How does an antibody hold a surface that mixes greasy side chains with charged ones? The target here, a stress responsive protein from Bacillota, offers helices bearing leucine, aromatic rings and glutamates, beside a loop carrying a lysine. A binder must cover the nonpolar parts without leaving polar groups stranded. Every structure here is a model, and every verdict on binding is computed from the modelled interface, not measured.

Target: MIRHVVCFRFKESEKSALGAAKELLLSMDGKVPSAKKIAVHLDELKSARSFDLMLEVWLEDFAALEEYQRDAYHAGTVKPFMHEKGETSVSMDFTE

Starting antibody: VH: DVQLKQSGSSLVQPSQSLSVTCTVSGFSLTSYGVHWVRQSPGKGLEWLGVIWSDGSTDYNAAFISRLSITKDNSKSQVFFKMNSLQARDTAIYYCARDYVGGGRDNAMGYWGQGTSVTVSS VL: DIQVTQTPSSLSASLGGKVTITCKTSQDIHHRMAWYQHKPGKGPRLLIHYSVVRPPGIPSRFSGSGSGRDYSFSISNLEPEDIATYYCLQWRGLYTFGGGTKLEIK

Structure prediction before any mutation:
Amino acid sequence: MIRHVVCFRFKESEKSALGAAKELLLSMDGKVPSAKKIAVHLDELKSARSFDLMLEVWLEDFAALEEYQRDAYHAGTVKPFMHEKGETSVSMDFTE
Amino acid sequence: DVQLKQSGSSLVQPSQSLSVTCTVSGFSLTSYGVHWVRQSPGKGLEWLGVIWSDGSTDYNAAFISRLSITKDNSKSQVFFKMNSLQARDTAIYYCARDYVGGGRDNAMGYWGQGTSVTVSS
Amino acid sequence: DIQVTQTPSSLSASLGGKVTITCKTSQDIHHRMAWYQHKPGKGPRLLIHYSVVRPPGIPSRFSGSGSGRDYSFSISNLEPEDIATYYCLQWRGLYTFGGGTKLEIK
């Protein structure tokens, strides 16, 4: 099982969309077959180095991660929205 | 390409039944739910019910006593039947597919052309 | 049962202008709101999914916002092809359309 983790920082003008972004990311659970589990959390500390939102996706293996990245709903709808709102993102991928 | 093609217009007498067939292509009925919605002159759009990819159904409570939605996965067909029609049931009836695969918790994304149904007075 | 109140029931606006349509629900729907355009002789067209996101091919002049029980939909830079009836749809508890908004352009 691997964990795909992405932290997003939204553009300042787009931070009001963080609640909707959380629900949209969670909507992939049960809709993107390769994603075994999805968790989303909003940052509460708001420090200078804090990101705004963390996505975690549990996947069987790295082949499943490639399927996740190509998924029509993720790639066609969810990812473009996150890209439009996002200023920057960072990620980690690891076996657990 | 996703397509939903509906059987043609119907003239129905009061108290009779309506049957509409929605034939789909470009996707599998085992992966997507299909909904039924009507548009009446006075009420706009009204959701009637759905058959989910697993074959289970949900219905609008106002219609549940006279509505049946079934399907044949191998023929790519969904069947809508409504009993005891009255003049107020005159409407355009649509079938519509889930926007995203994977079952419930979904908006409708793709629509048939509509079937005009007139209930004679 | 989740009730949906859509306002206004009709709008008249100028080309190039902006309109806003509101849907209020009887319960928190957690962003499970969609917006549709409906023209005579055609099936409805999905404009906004999950209260805020445009499906592929939907112009950016269509937008959605809101949370909880209060959701809004806006069309900016109005064009003649925007003459239609607009509906919201909640799907938190089964499916309920709003009453619709007829848009006319003067």

H: and L: mark the antibody's heavy and light chains, each numbered sequentially; unprefixed residues belong to the target. Each round mutates the parent, the best design so far, and is judged against it.

Is L:Arg32Leu + L:Tyr50Gln predicted to be tolerated without loss of affinity? In CDR-L1, L:Arg32 forms a salt bridge with Glu23, while L:Tyr50 in CDR-L2 lies against Glu23, Leu24 and Ser27. No, predicted affinity falls sharply. The model cannot place this variant reliably. Losing either the charge pair or the broad ring could be responsible.

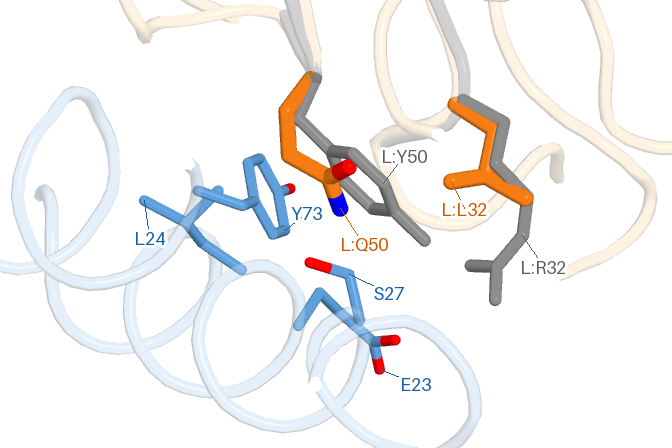
L:Arg32Leu + L:Tyr50Gln overlaid on the parent's pose near Glu23, Leu24, Ser27 and Tyr73, with old side chains gray, new ones orange and target residues blue. These views use one predicted model apiece and draw its polar contacts as dashes; some don't hold up in repeat predictions, and the text doesn't count them.

What does L:His30Tyr + L:Arg54Leu do to the modelled strength of the complex? L:His30 grazes Glu23, and L:Arg54 in CDR-L2 pairs with Glu84. It weakens it. The tyrosine still only grazes Glu23, and the leucine finds no lasting partner. The missing salt bridge is the likelier cause, though L:Val53 also slips off Thr77.

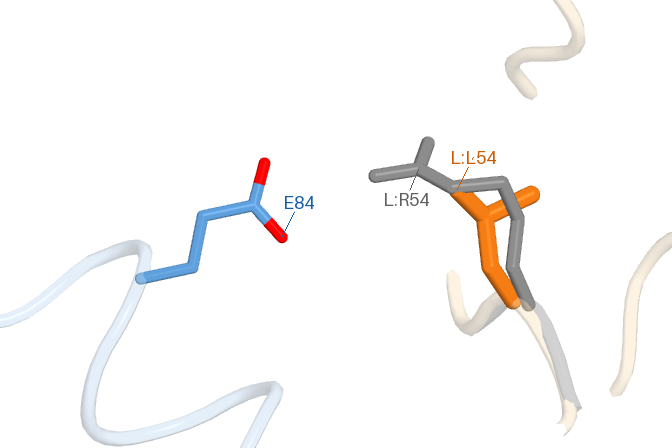
L:Arg54Leu beside Glu84.

Should we expect H:Arg104Pro + H:Asn106Ala to boost binding? Both sit in CDR-H3, where the backbone of H:Arg104 hydrogen-bonds to Lys31 and H:Asn106 brushes the same lysine. No, expect a decline. Both contacts survive, so they do not explain the result. Farther away, L:His49 loses its hydrogen bond to Tyr73, perhaps reflecting a shifted fit.

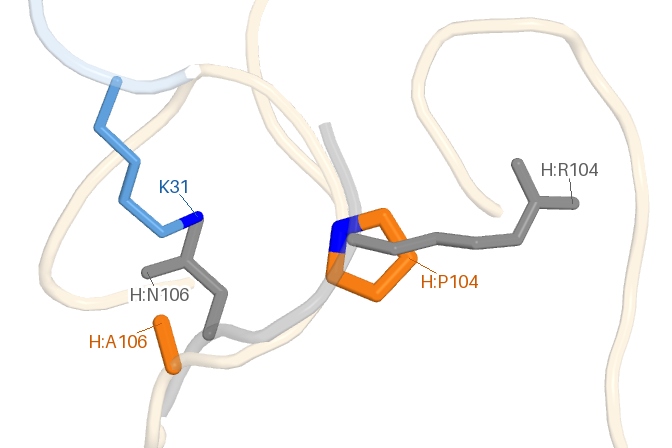
H:Arg104Pro + H:Asn106Ala near Lys31.

H:Asp105Gly + L:Arg32Leu: keep or toss? H:Asp105 lies at the edge of Lys31, and L:Arg32 pairs with Glu23. Toss; predicted binding is much worse. No dependable pose emerges. Leucine cannot balance a carboxylate and has now appeared in both poor variants involving Glu23's partner, but glycine may also loosen CDR-H3.

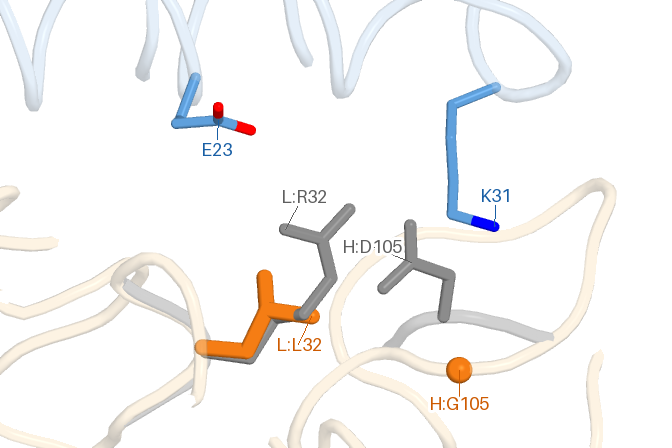
L:Arg32Leu + H:Asp105Gly superimposed on the parent's pose, with Glu23 and Lys31.

Does predicted affinity survive H:Asp105Asn + L:Arg54Lys? The aspartate only skims Lys31, whereas the arginine forms a salt bridge with Glu84. No, much of it is lost, and the binding geometry becomes uncertain. These conservative swaps may still matter: asparagine removes a negative charge near Lys31, and lysine lacks arginine's reach and forked hydrogen bonding.

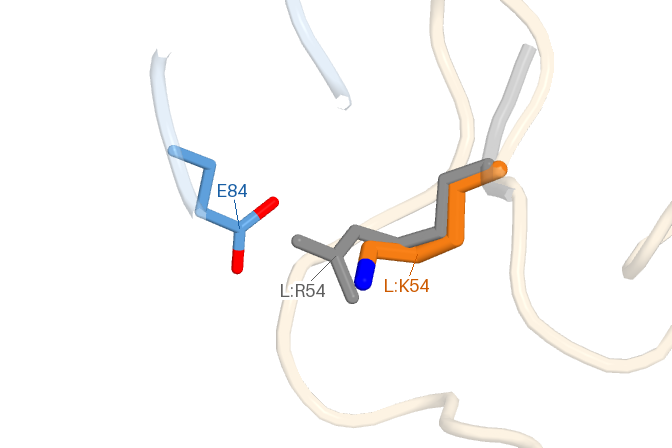
L:Arg54Lys next to Glu84.

How does H:Gly102Asp + H:Gly103Pro affect the computed strength of the complex? H:Gly102 lightly meets Gly30 and Lys31, and the backbone of H:Gly103 hydrogen-bonds to Lys31. It weakens it greatly, leaving no trustworthy pose. Glycine allows turns that other residues resist, so these replacements may deny CDR-H3 the shape it needs.

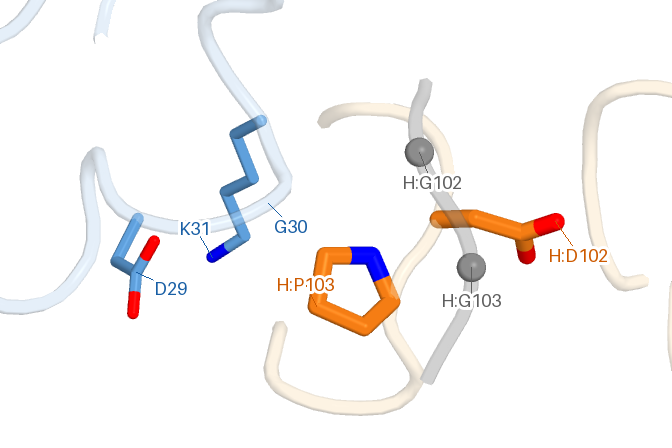
H:Gly102Asp + H:Gly103Pro alongside Asp29, Gly30 and Lys31.

Is a boost in predicted binding likely from L:Tyr50Asn + L:Val53Trp? The tyrosine covers Glu23, Leu24 and Ser27, while the valine nestles among Leu24, Thr77 and Phe81. No, expect a steep decline. The model settles on no clear arrangement. Asparagine offers less surface than tyrosine, and tryptophan may overfill the valine's space.

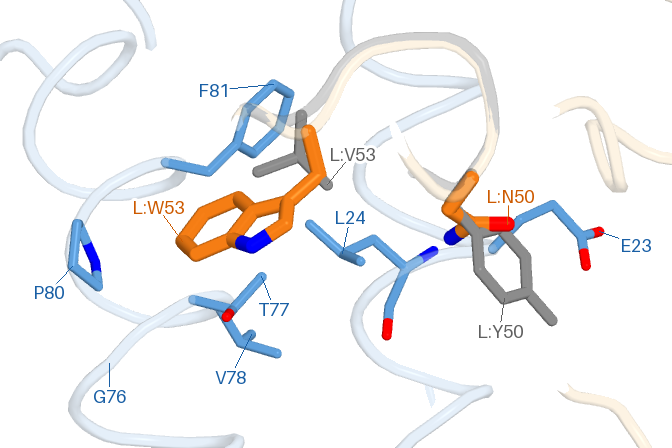
L:Tyr50Asn + L:Val53Trp placed on the parent's pose, with target residues including Glu23, Leu24, Thr77 and Phe81.

Keep or toss L:His49Thr + L:Tyr50Arg? The framework residue L:His49 touches and hydrogen-bonds to Tyr73, and its neighbor L:Tyr50 spans Glu23, Leu24 and Ser27. Toss; computed binding worsens greatly, and the pose is unresolved. Arginine might complement Glu23, but it probably covers Leu24 poorly, and threonine may fall short of Tyr73.

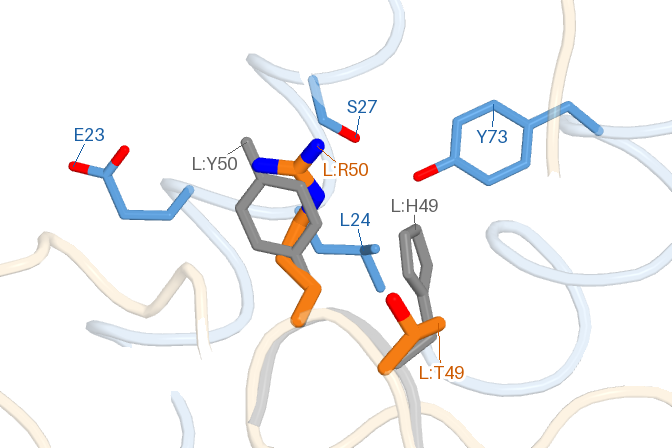
L:His49Thr + L:Tyr50Arg overlaid on the parent's pose beside Glu23, Leu24, Ser27 and Tyr73.

Can H:Asp105Phe + L:His31Tyr be tolerated without loss of predicted affinity? H:Asp105 borders Lys31, and L:His31 in CDR-L1 rests on Gly19, Ala20 and Glu23. No, the predicted loss is large. With no reliable pose to inspect, this round alone cannot show which new ring is at fault.

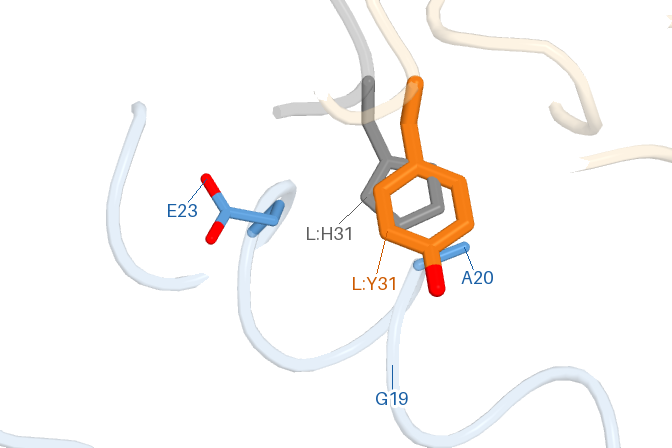
L:His31Tyr against Gly19, Ala20 and Glu23.

What does L:His31Tyr alone do to the modelled strength of the complex? The histidine again starts out on Gly19, Ala20 and Glu23. The mutation strengthens it, and this variant becomes the parent. Tyrosine touches the same residues, and its larger ring plausibly covers more of the flat patch left by glycine and alanine. That points to H:Asp105Phe as the previous round's problem, at least in that pairing.

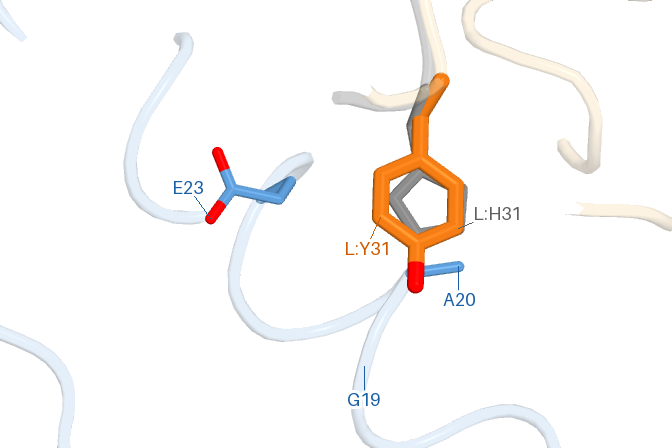
L:His31Tyr with Gly19, Ala20 and Glu23.

Should we expect better binding from H:Val100Pro + L:Tyr31His? H:Val100 in CDR-H3 sits against Lys31 and Tyr73, and L:Tyr31 covers Gly19, Ala20 and Glu23. Yes, a boost is predicted, making this the parent. Both positions keep their partners. Backbone hydrogen bonds to Lys31 move from H:Gly103 and H:Arg104 to H:Gly102 and H:Asp105, and L:His49 loses its bond to Tyr73. With the histidine restored, proline is the only difference from the start and earns the credit, perhaps by stiffening the loop in a useful shape.

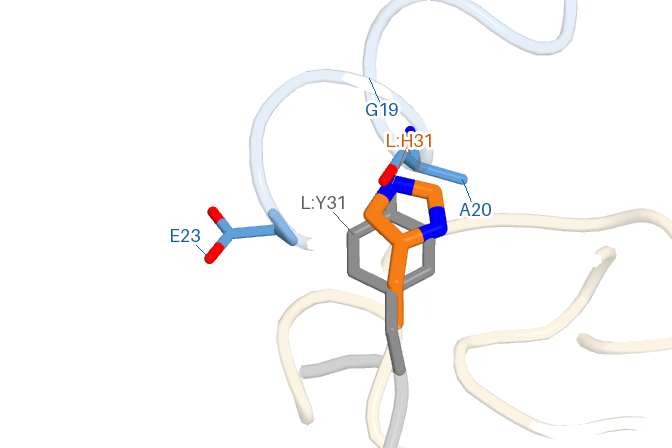
L:Tyr31His facing Gly19, Ala20 and Glu23.

L:Val53Ser + L:Pro56Glu: worth keeping? In this parent, L:Val53 contacts Leu24 and Phe81, and L:Pro56, farther along CDR-L2, rests on Gly76. Toss it; predicted binding is far worse. Serine merely skims Leu24, Thr77 and Phe81, glutamate holds no regular contact, and CDR-H3 loses contacts with Lys31 and Thr77. Trading nonpolar packing for polar groups probably explains the drop.

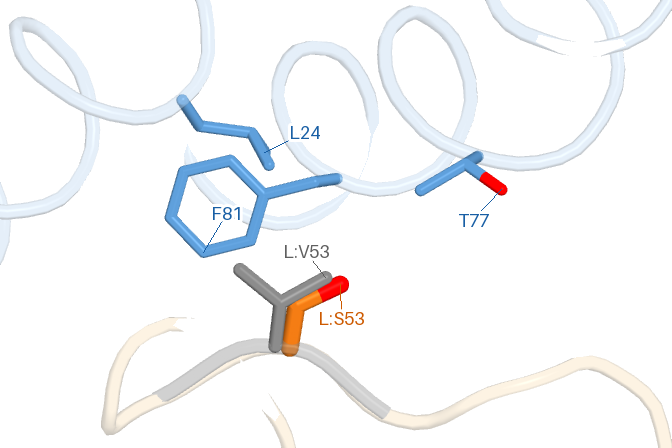
L:Val53Ser among Leu24, Thr77 and Phe81.

Is H:Pro100Leu + L:Val53Met tolerated, judging by predicted affinity? The proline meets Lys31 and Tyr73, and the valine meets Leu24 and Phe81. No, the computed affinity drops steeply, and the antibody's placement becomes doubtful. Both replacements are nonpolar, so greasiness alone seems insufficient. Leucine gives up proline's rigidity, and methionine may be too long.

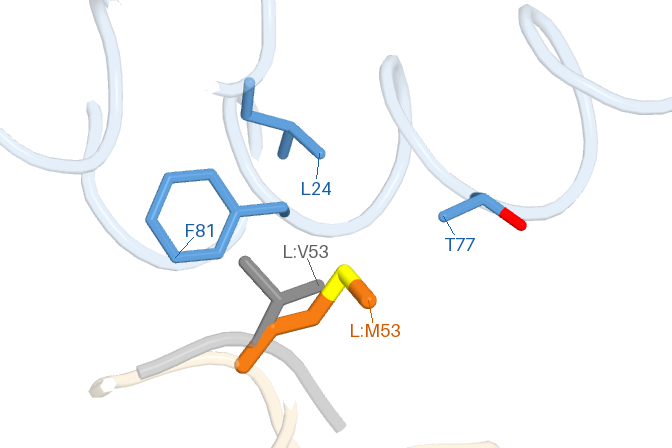
L:Val53Met near Leu24, Thr77 and Phe81.

What happens to the modelled strength of the complex with H:Gly101Val + L:Tyr50Trp? H:Gly101 hardly reaches Lys31, and L:Tyr50 now lies on Glu23 and Ser27. It rises, and both mutations pass into the new parent. Valine packs against Lys31 and Tyr73, while tryptophan takes in Leu24 as well as Glu23 and Ser27. H:Pro100 shifts from Lys31 to Thr77, H:Asn106 hydrogen-bonds to Lys31, and L:His30 settles on Glu23. Added packing seems to outweigh the hydrogen bonds lost by H:Tyr99 and H:Gly102, though neither mutation can claim the gain alone.

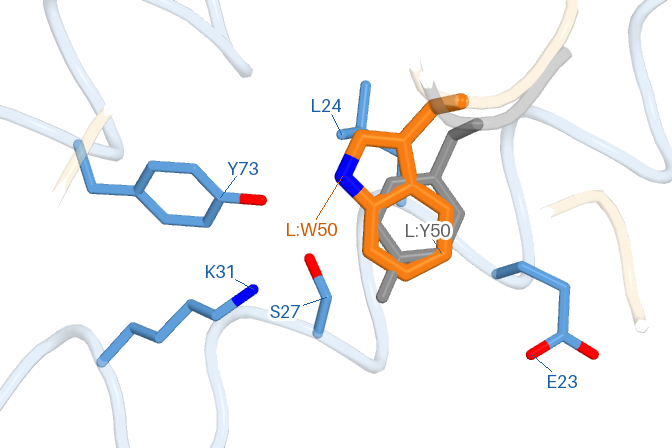
L:Tyr50Trp with Glu23, Leu24, Ser27, Lys31 and Tyr73.

Should H:Asn106Ser + L:His30Gly be expected to boost binding? The asparagine hydrogen-bonds to Lys31, and the histidine leans on Glu23. No, expect a decline. Serine preserves the hydrogen bond, and the backbone of H:Arg104 also bonds to Lys31, but glycine scarcely reaches Glu23. Losing the histidine's packing is the more plausible cost.

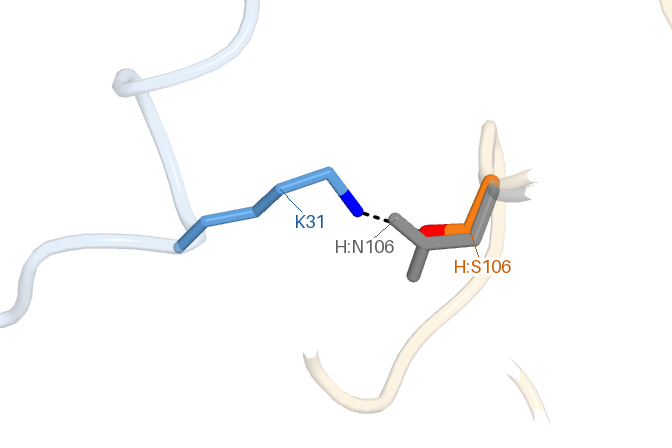
H:Asn106Ser beside Lys31.

H:Val101Lys: keep or toss? The valine is tucked against Lys31 and Tyr73. Toss; modelled binding worsens. The new lysine retains that packing and hydrogen-bonds to the backbone of Lys31, but H:Asn106 loses its own bond there. Placing one positive charge beside another may cost more than the new bond returns.

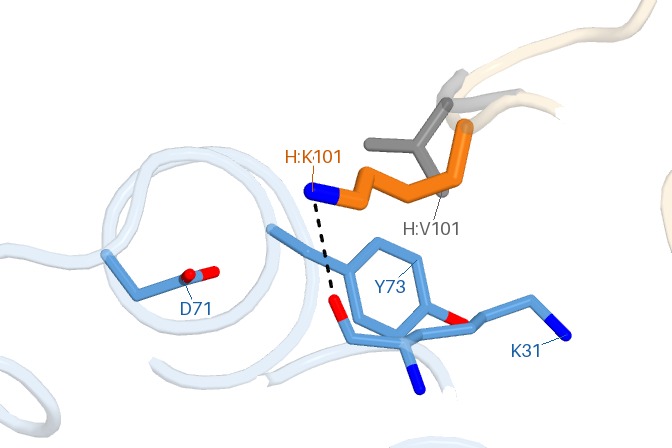
H:Val101Lys near Lys31, Asp71 and Tyr73.

Is L:Arg32Asn tolerated without loss of predicted affinity? The arginine still forms its salt bridge with Glu23. No, the predicted loss is severe. Asparagine makes no consistent target contact, and H:Asn106 lets go of Lys31; a new salt bridge from H:Asp105 to Lys31 does not compensate. This single mutation suggests that Glu23 needs a long, positive partner, consistent with both earlier leucine variants.

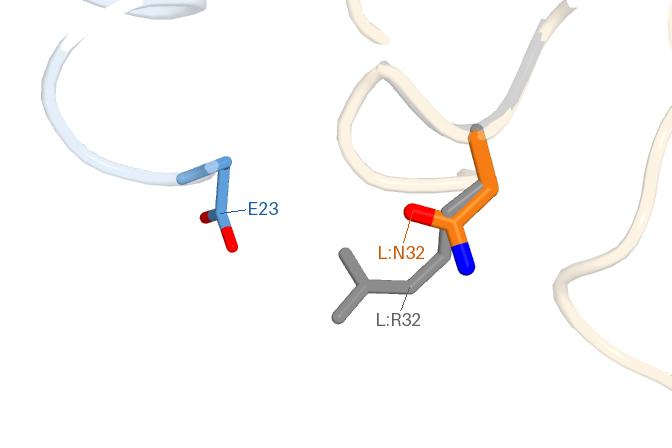
L:Arg32Asn opposite Glu23.

What does L:His31Met + L:Ser51Tyr do to the computed strength of the complex? L:His31 covers Gly19, Ala20 and Glu23 and now hydrogen-bonds to the backbone of Ala20, which L:Ser51 just brushes. It weakens it greatly. Methionine keeps Ala20 and Glu23 but loses Gly19 and the hydrogen bond. Tyrosine reaches Ala20 and Phe81, yet L:Val52 leaves Ala20, L:Trp50 leaves Glu23 and H:Pro100 leaves Thr77. Despite fresh contacts from L:His30 and L:His49, the added bulk may crowd out a better fit.

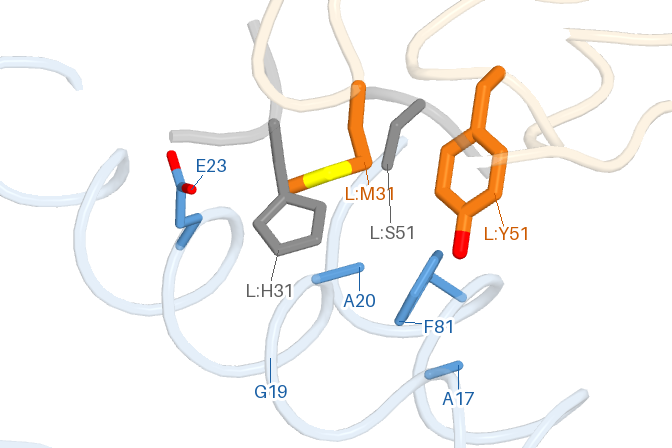
L:His31Met + L:Ser51Tyr around Ala17, Gly19, Ala20, Glu23 and Phe81.

The best design overall carries H:Val100Pro + H:Gly101Val + L:Tyr50Trp. Its interface is modelled with confidence, and its predicted binding is far better than the starting antibody's.

Final antibody: VH: DVQLKQSGSSLVQPSQSLSVTCTVSGFSLTSYGVHWVRQSPGKGLEWLGVIWSDGSTDYNAAFISRLSITKDNSKSQVFFKMNSLQARDTAIYYCARDYPVGGRDNAMGYWGQGTSVTVSS VL: DIQVTQTPSSLSASLGGKVTITCKTSQDIHHRMAWYQHKPGKGPRLLIHWSVVRPPGIPSRFSGSGSGRDYSFSISNLEPEDIATYYCLQWRGLYTFGGGTKLEIK

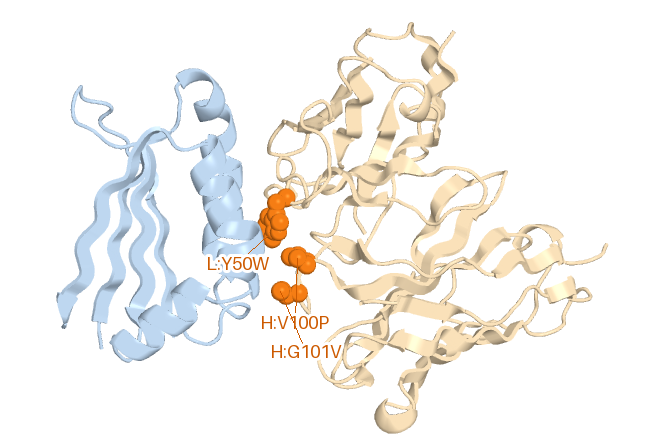
The whole final complex, with the target pale blue, the antibody pale orange and side chains that differ from the start as orange spheres.

What, then, does this target want? The predictions favor arginines at L:32 and L:54, facing Glu23 and Glu84, with the firmest evidence for L:32. They favor rings along the helix: histidine at L:30, histidine or tyrosine at L:31 over Gly19 and Ala20, and tryptophan at L:50 across Glu23, Leu24 and Ser27. Compact valines at L:52 and L:53 suit Phe81. In CDR-H3, proline at H:100 and valine at H:101 pack around Tyr73, while the backbone of H:Asp105 and the polar H:Asn106 engage Lys31.

The predictions argue against removing the charge at L:32 or adding a lysine at H:101. More tentatively, since these changes came in pairs, they disfavor replacing L:Arg54, H:Asp105 or the glycines at H:102 and H:103, nonaromatic residues at L:50, bulk at L:51, and larger or polar side chains at L:53.